Interviewer: What is the target, and where does the binder sit?

Designer: It is a metallopeptidase family protein from Bacteria candidate phyla. The binder, a nanobody, lies against a site made of helices, a strand edge and a neighbouring loop. Every structure and outcome here is computed rather than measured.

Interviewer: The target sequence is: MDHKDFETLIADAVNSLPQSIRDKIRNVAFLVDENTMGNLLGLYHGVPNTHKPLYHPFLPDTITIYRKTIEQEARSAGEQLEKVVKRVVWHEIGHHLGFGEKKIRELEKKWAKEERI

The starting nanobody is: EVQLVESGGGVVQPGGSLRLSCAASGFTFDIDTLYWYRQAAGIERELIASIDSDGTTAYVDSVKGRFTISRDNSENTMYLQMNSLRAEDTGLYYCASLRIILPDTLASILYWGQGTLVTVSS

A model of the two together, with the target as the first chain:
Amino acid sequence: MDHKDFETLIADAVNSLPQSIRDKIRNVAFLVDENTMGNLLGLYHGVPNTHKPLYHPFLPDTITIYRKTIEQEARSAGEQLEKVVKRVVWHEIGHHLGFGEKKIRELEKKWAKEERI
Amino acid sequence: EVQLVESGGGVVQPGGSLRLSCAASGFTFDIDTLYWYRQAAGIERELIASIDSDGTTAYVDSVKGRFTISRDNSENTMYLQMNSLRAEDTGLYYCASLRIILPDTLASILYWGQGTLVTVSS
């Protein structure tokens, strides 16, 4: 898979969110990591604590997307790569928006059900 | 293949100068915001300078007036001119590119280089 194709899958995943959710996304950067960290598919990192010295400008919140782990998951589960990417992206955006794990799981289930229509 | 490659690091005396380069391959960064970070041993990577697509620059206080970030989009390269170097400037210097993929939502992709070492010692 070309790196540009993977960027497109991430962009499509974000663009497929409801407009009300997209309107709430603030200053988030995706990092595509070609290395693995165990079985992690994605990881959200928030803005550092305000007790640190101010750094201007500072990076947005980051969402790391572990490309190889996602590709392995898609192969082993027999799922389309775009579906796995979307699931991971949506999950981590849920963290960015401040949702807890329970709510994120509900949203993932609801959105996956709706896409089969 | 998308890559950022830093170069120009080395050993220099206090008060000396170095010019770092960051070359992109596999993409062009004419619309990206570009950053320099540094990491001293045992410390988190810290932002030191940025330059946006319009050429607007920003610096942290510790480097302001000594370091100059610039970009040459025709060469697909960013630079960091470092003057009046101090021992505390020693560290691994990384370039980063923040590529906007969806302007409407401010969603971006962040690319990192592998770093170039700067050592300032007497």

Numbering runs sequentially along each chain, with no antibody scheme. What happens with p.Ile101Val + p.Ser108Thr in the binder's CDR3?

Designer: Ile101 rests against target Ala11, while Ser108 forms backbone hydrogen bonds with target Val28 and Phe30. The design is predicted to bind worse, and its placement is uncertain. A shorter side chain at 101 or an added branch at 108 could be responsible.

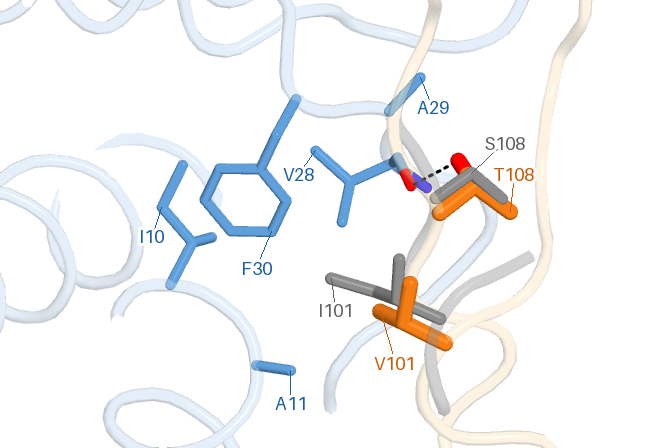
The substitutions p.Ile101Val + p.Ser108Thr, old side chains gray and new ones orange, with target Ile10, Ala11, Val28 and Phe30 in blue. Only one of the repeated predictions is pictured each time, with dashes for its possible hydrogen bonds; the text follows the consensus of the predictions, so the two can differ.

Interviewer: And p.Tyr59Ser + p.Leu110Phe?

Designer: Binder Tyr59, in CDR2, has no lasting target contact. Leu110, in CDR3, pairs its backbone with target Phe30 and touches target Leu59. Predicted affinity falls, and no dependable pose emerges. The ring may fit poorly, though losing the tyrosine could also matter.

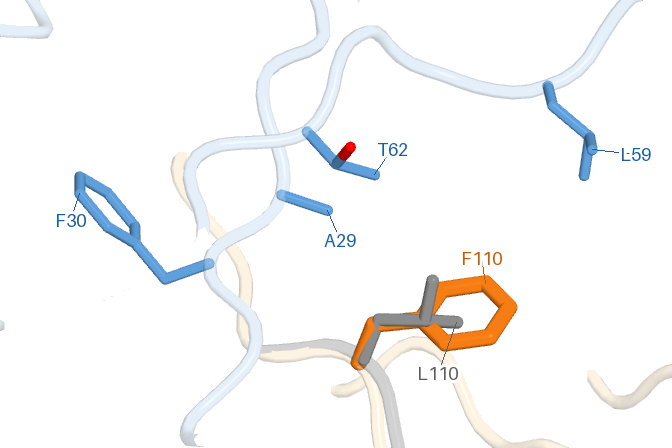
The p.Leu110Phe substitution beside target Ala29, Phe30 and Leu59.

Interviewer: What about p.Leu106Val + p.Ser108Glu?

Designer: In CDR3, Leu106 grazes target Asn27 and Val28, and Ser108 bonds to the strand edge. This design is inferior by the score. It cannot be placed reliably, so crowding by the charged glutamate is only a guess.

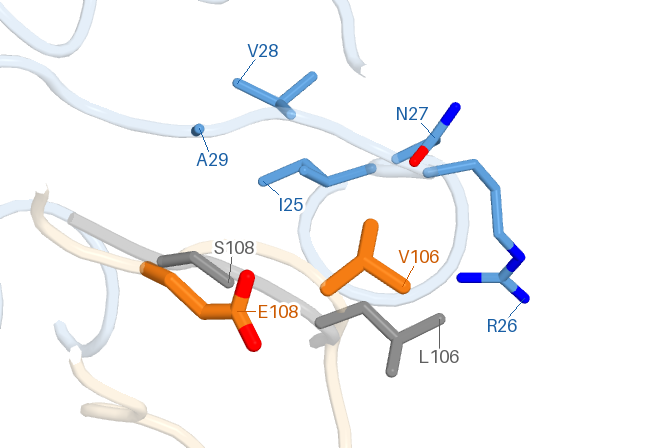
The pair p.Leu106Val + p.Ser108Glu near target Ile25, Asn27 and Val28.

Interviewer: How does p.Thr105Tyr + p.Leu110Ile fare?

Designer: CDR3's Thr105 leans on target Arg22, and Leu110 meets target Phe30 and Leu59. Predicted binding is about unchanged, so the starting design remains the current lead. Tyr105 finds no regular partner, while Ile110 keeps the backbone bond and touches target Ala29 and Leu31. Binder Leu106 gains packing, but Leu98 loses target Pro60 and Ser108 its bond to target Val28. Gains and losses may cancel.

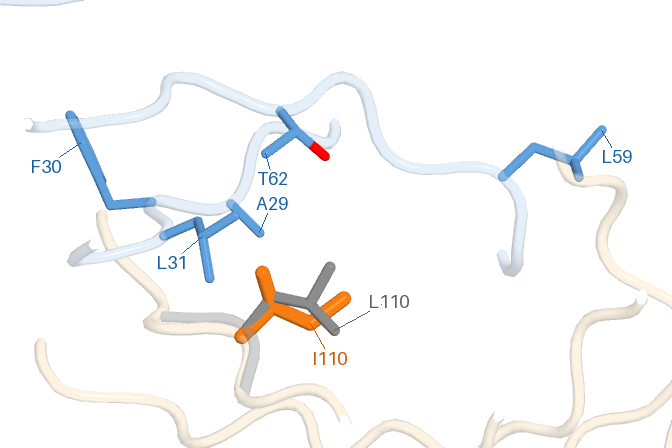
The p.Leu110Ile substitution with target Ala29, Phe30 and Leu31.

Interviewer: What does p.Ile109Asn + p.Tyr111Met do?

Designer: Both CDR3 residues engage target Glu7, Ile109 by packing and Tyr111 by a hydrogen bond. Predicted affinity falls sharply. There is no trustworthy pose, but giving up both a nonpolar contact and the tyrosine's hydroxyl could loosen the hold on that helix.

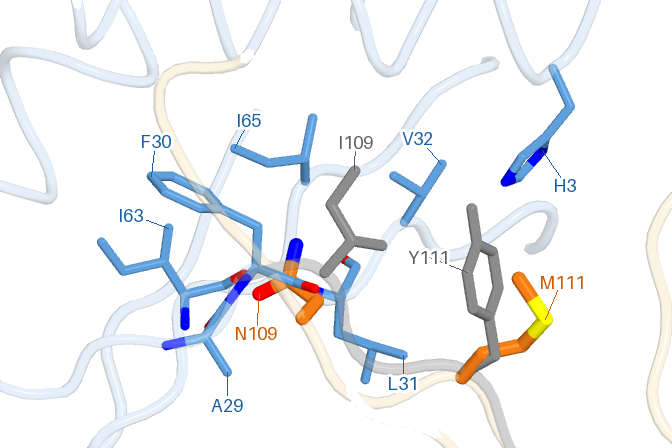
The pair p.Ile109Asn + p.Tyr111Met laid onto the earlier design's pose, near target His3, Phe30 and Val32.

Interviewer: And p.Leu102Val alone?

Designer: Leu102, in CDR3, sits on the target helix at Ala11 and Val14. The design is predicted to bind better and becomes the current lead. Val102 keeps both contacts and adds target Asn15, while binder Leu110 picks up target Leu31. The shorter side chain probably nestles more closely against the helix.

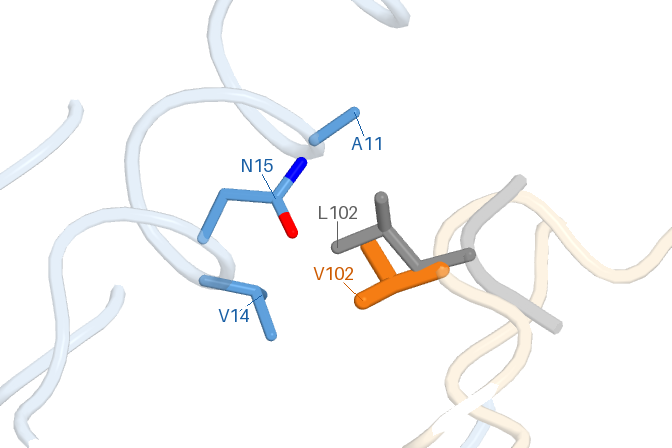
The p.Leu102Val substitution against target Ala11, Val14 and Asn15.

Interviewer: What about p.Val102Trp at the same position?

Designer: Val102 touches target Ala11, Val14 and Asn15. With tryptophan, the design is far inferior by the score and has no convincing placement. Valine beats both leucine and tryptophan, which suggests that room here is limited.

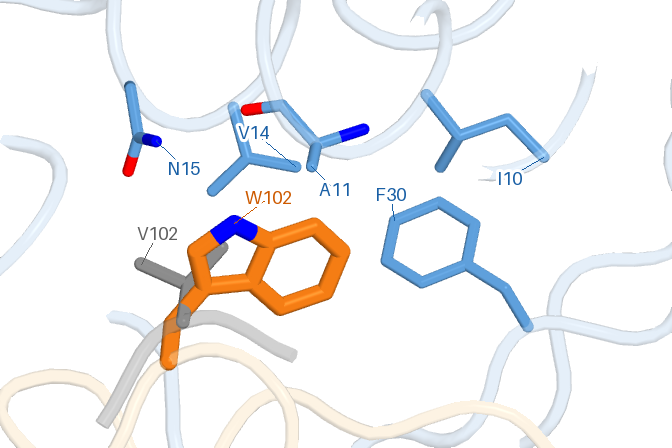
The p.Val102Trp substitution with target Ala11, Val14 and Asn15.

Interviewer: How does p.Ser50Ile + p.Thr105Asn compare?

Designer: Ser50, in CDR2, has no consistent partner, and Thr105 now lies against target Arg22 and Ile25. Predicted affinity falls. Ile50 reaches target Phe58 and binder Leu106 gains packing, but Asn105 only brushes target Asn27. Binder Asp104 loses its salt bridge to target Arg22, and the recently gained Asn15 and Leu31 contacts on the target disappear. A more polar residue at 105 may unsettle the loop.

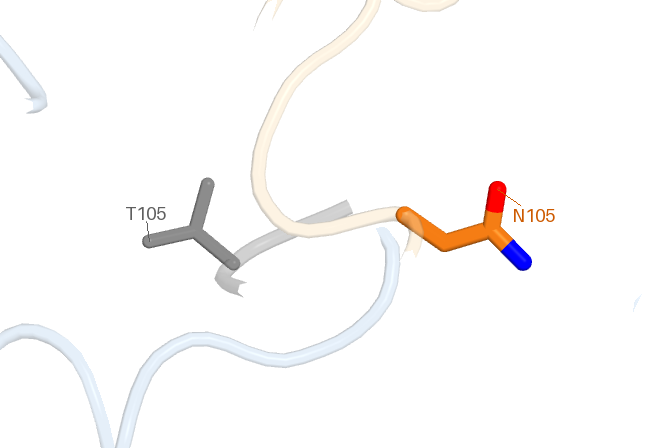
The p.Thr105Asn substitution, with the old binder laid onto the new pose and no target residue near enough to draw.

Interviewer: What comes of p.Tyr35Trp + p.Ala107Met?

Designer: CDR1's Tyr35 rests on target Leu59, while CDR3's Ala107 skims target Val14, Val28 and Phe30. This design is predicted to bind much worse, and its pose is unresolved. Both substitutions add bulk, so either might overfill the interface.

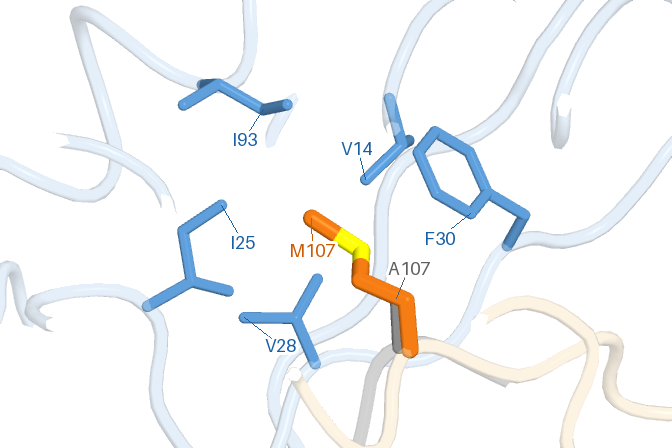
The p.Ala107Met substitution among target Val14, Ile25, Val28 and Phe30.

Interviewer: And p.Ser50Ile + p.Leu98Tyr?

Designer: Ser50 has no regular contact, and CDR3's Leu98 touches target Ala29 and Pro60. By the score, the pair is inferior. Ile50 meets target His56 and Tyr98 keeps both of leucine's partners, so the contacts do not explain the decline.

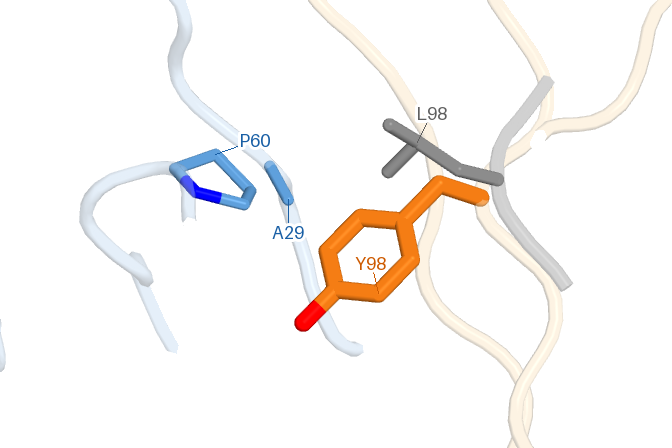
The p.Leu98Tyr substitution beside target Ala29 and Pro60.

Interviewer: What is the effect of p.Asp104Tyr?

Designer: Asp104, in CDR3, forms the salt bridge with target Arg22. Predicted affinity falls, and Tyr104 holds no lasting contact. As this is a lone substitution, the missing charge pair is the likely cause.

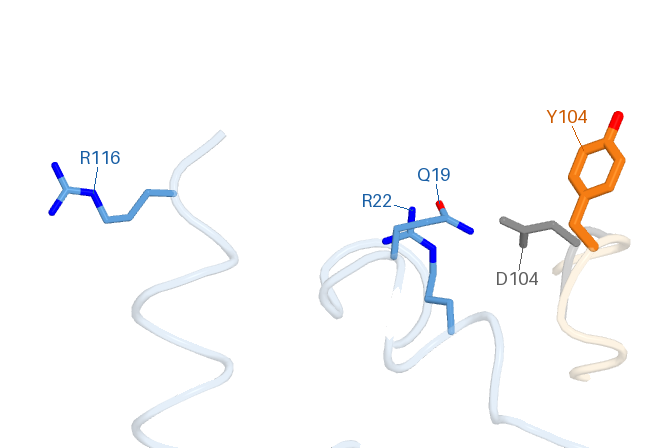
The p.Asp104Tyr substitution near target Gln19, Arg22 and Arg116.

Interviewer: And of p.Leu110His?

Designer: Leu110 bonds to the backbone of target Phe30 and packs against target Leu31 and Leu59. The design is predicted to bind far worse, with no reliable pose. A polar ring probably suits those oily neighbours badly, whereas aliphatic isoleucine appears tolerated in its earlier pairing.

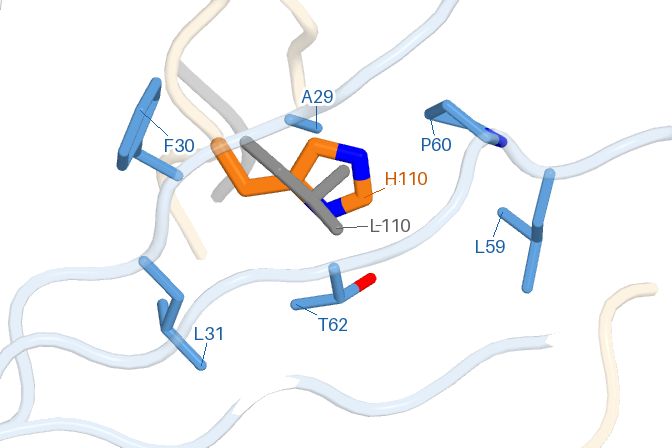
The p.Leu110His substitution among target Phe30, Leu31 and Leu59.

Interviewer: How about p.Ala58Tyr + p.Ile109Met?

Designer: CDR2's Ala58 has no persistent contact in the current lead, and Ile109 touches target Glu7. This design is superior by the score, so both substitutions carry forward. Tyr58 lies against target Pro57 and Phe58, and Met109 spans target Glu7, Ile10 and Phe30. Binder Leu98 and Ile101 also gain contacts, although Leu110 loses target Leu31. Either new side chain could help by covering more nonpolar surface.

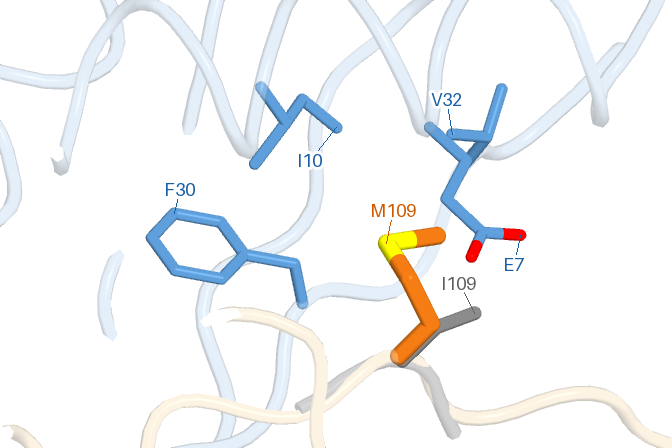
The p.Ile109Met substitution with target Glu7, Ile10 and Phe30.

Interviewer: What happens with p.Tyr35Val + p.Ile101Met?

Designer: Tyr35 now touches target Phe58 and Leu59, and Ile101 touches target Glu7 and Ala11. Predicted affinity falls. Met101 reaches target Ile10, Ala11 and Phe30, and CDR3 gains other contacts, but Val35 engages nothing steadily. Binder Leu98, Leu110 and Trp112 all lose target Leu59, so a weaker hold on that loop may outweigh the gains.

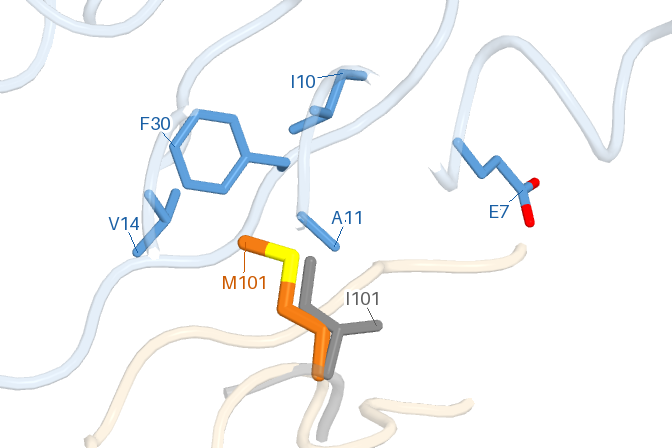
The p.Ile101Met substitution near target Glu7, Ile10, Ala11 and Phe30.

Interviewer: And with p.Ile31Asn + p.Thr105Val?

Designer: Binder Ile31, in CDR1, has no stable contact, while Thr105 meets target Arg22 and Ile25. Predicted affinity rises, making this the current lead. Val105 keeps the same partners, and binder Leu106 gains a backbone bond to target Val28. Swapping a hydroxyl for a methyl plausibly suits the target's isoleucine and the arginine's carbon stem. Asn31 also lacks a partner, but could contribute indirectly.

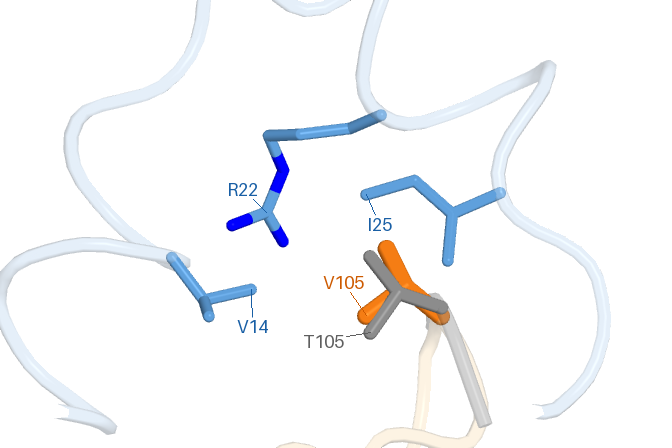
The p.Thr105Val substitution beside target Val14, Arg22 and Ile25.

Interviewer: What does p.Phe29Ile + p.Leu106Gly do?

Designer: CDR1's Phe29 has no regular target partner. Leu106 touches target Asn27 and makes that backbone bond. The prediction is essentially level, and the current lead stays. Ile29 is likewise unengaged, while Gly106 loses the packing but keeps the bond, suggesting that the backbone matters more here than the leucine side chain.

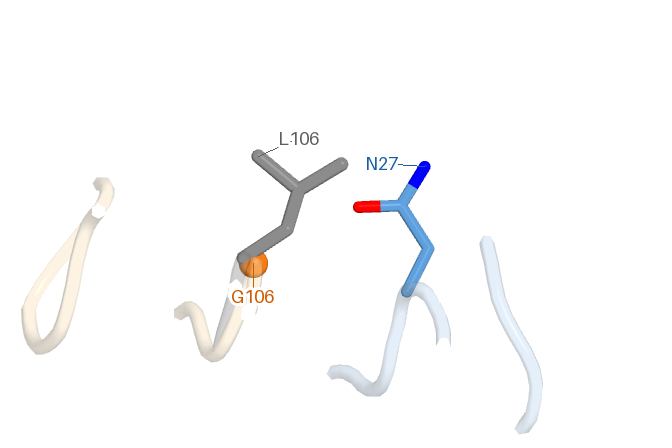
The p.Leu106Gly substitution next to target Asn27.

Interviewer: How does p.Val105Thr + p.Met109Leu fare?

Designer: Val105 rests on target Arg22 and Ile25, and Met109 on target Glu7, Ile10 and Phe30. The design is predicted to bind worse. Thr105 keeps its neighbours, but Leu109 misses target Ile10, and binder Leu106 loses its backbone bond. That fits a preference for valine at 105 and methionine's reach at 109, without separating the two.

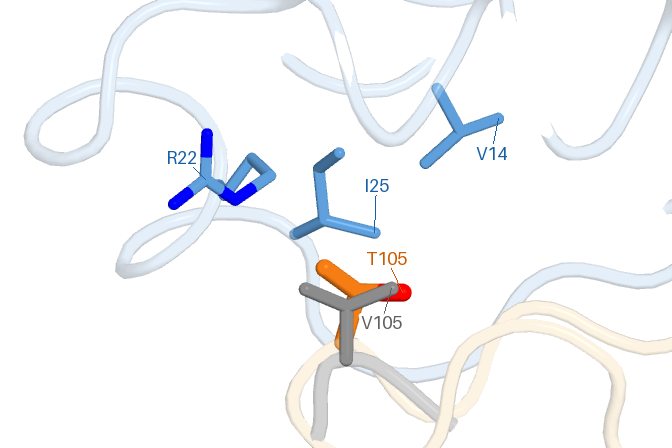
The p.Val105Thr substitution beside target Val14, Arg22 and Ile25.

Interviewer: What about p.Ile101Asp + p.Leu106Val?

Designer: Ile101 lies on target Ile10 and Ala11, while Leu106 engages target Asn27 and Val28. Predicted affinity falls steeply. Asp101 has no lasting partner, and Val106 shifts to target Val14, losing the backbone bond. Despite some new packing elsewhere, binder Val102 loses target Val14 and Asn15, and the salt bridge breaks. A charge facing nonpolar helix surface may displace CDR3, though valine at 106 could share the blame.

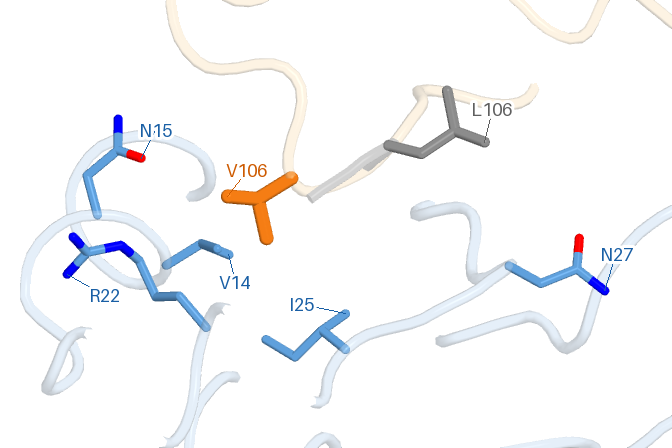
The p.Leu106Val substitution among target Val14, Arg22, Ile25 and Asn27.

Interviewer: Which design is best overall?

Designer: The one carrying p.Ile31Asn + p.Ala58Tyr + p.Leu102Val + p.Thr105Val + p.Ile109Met. It is predicted to bind far better than the start, with moderate confidence in the modelled interface. Its sequence is: EVQLVESGGGVVQPGGSLRLSCAASGFTFDNDTLYWYRQAAGIERELIASIDSDGTTYYVDSVKGRFTISRDNSENTMYLQMNSLRAEDTGLYYCASLRIIVPDVLASMLYWGQGTLVTVSS

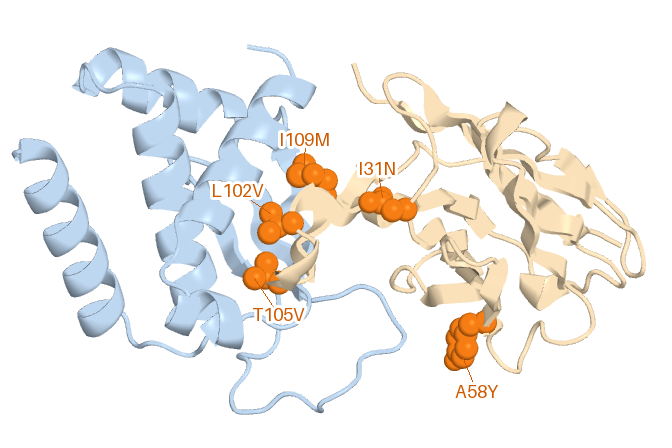
The whole final complex, target pale blue and binder pale orange, with side chains that differ from the start as orange spheres.

Interviewer: So what does this target want from a binder?

Designer: The predictions favor a CDR3 that pairs with the target's strand edge, using the backbones of binder positions 106, 108 and 110 to bond with target Val28 and Phe30. Around that, they favor nonpolar side chains of fitting size: Ile101 and compact Val102 on the helix, Val105 by target Ile25, Met109 reaching target Ile10, and an aliphatic residue at 110. Binder Asp104 supplies a negative charge for target Arg22, and Tyr111 a hydrogen bond to target Glu7. Binder aromatics Tyr35, Tyr37, Tyr58 and Trp112 cover the target loop at Phe58 and Leu59.

The clearest things to avoid, from single substitutions, are bulk at 102, loss of the acid at 104 and a polar ring at 110. Paired substitutions warn less firmly against polar residues at 101 and 109, larger ones at 107 and 108, and replacing Tyr35.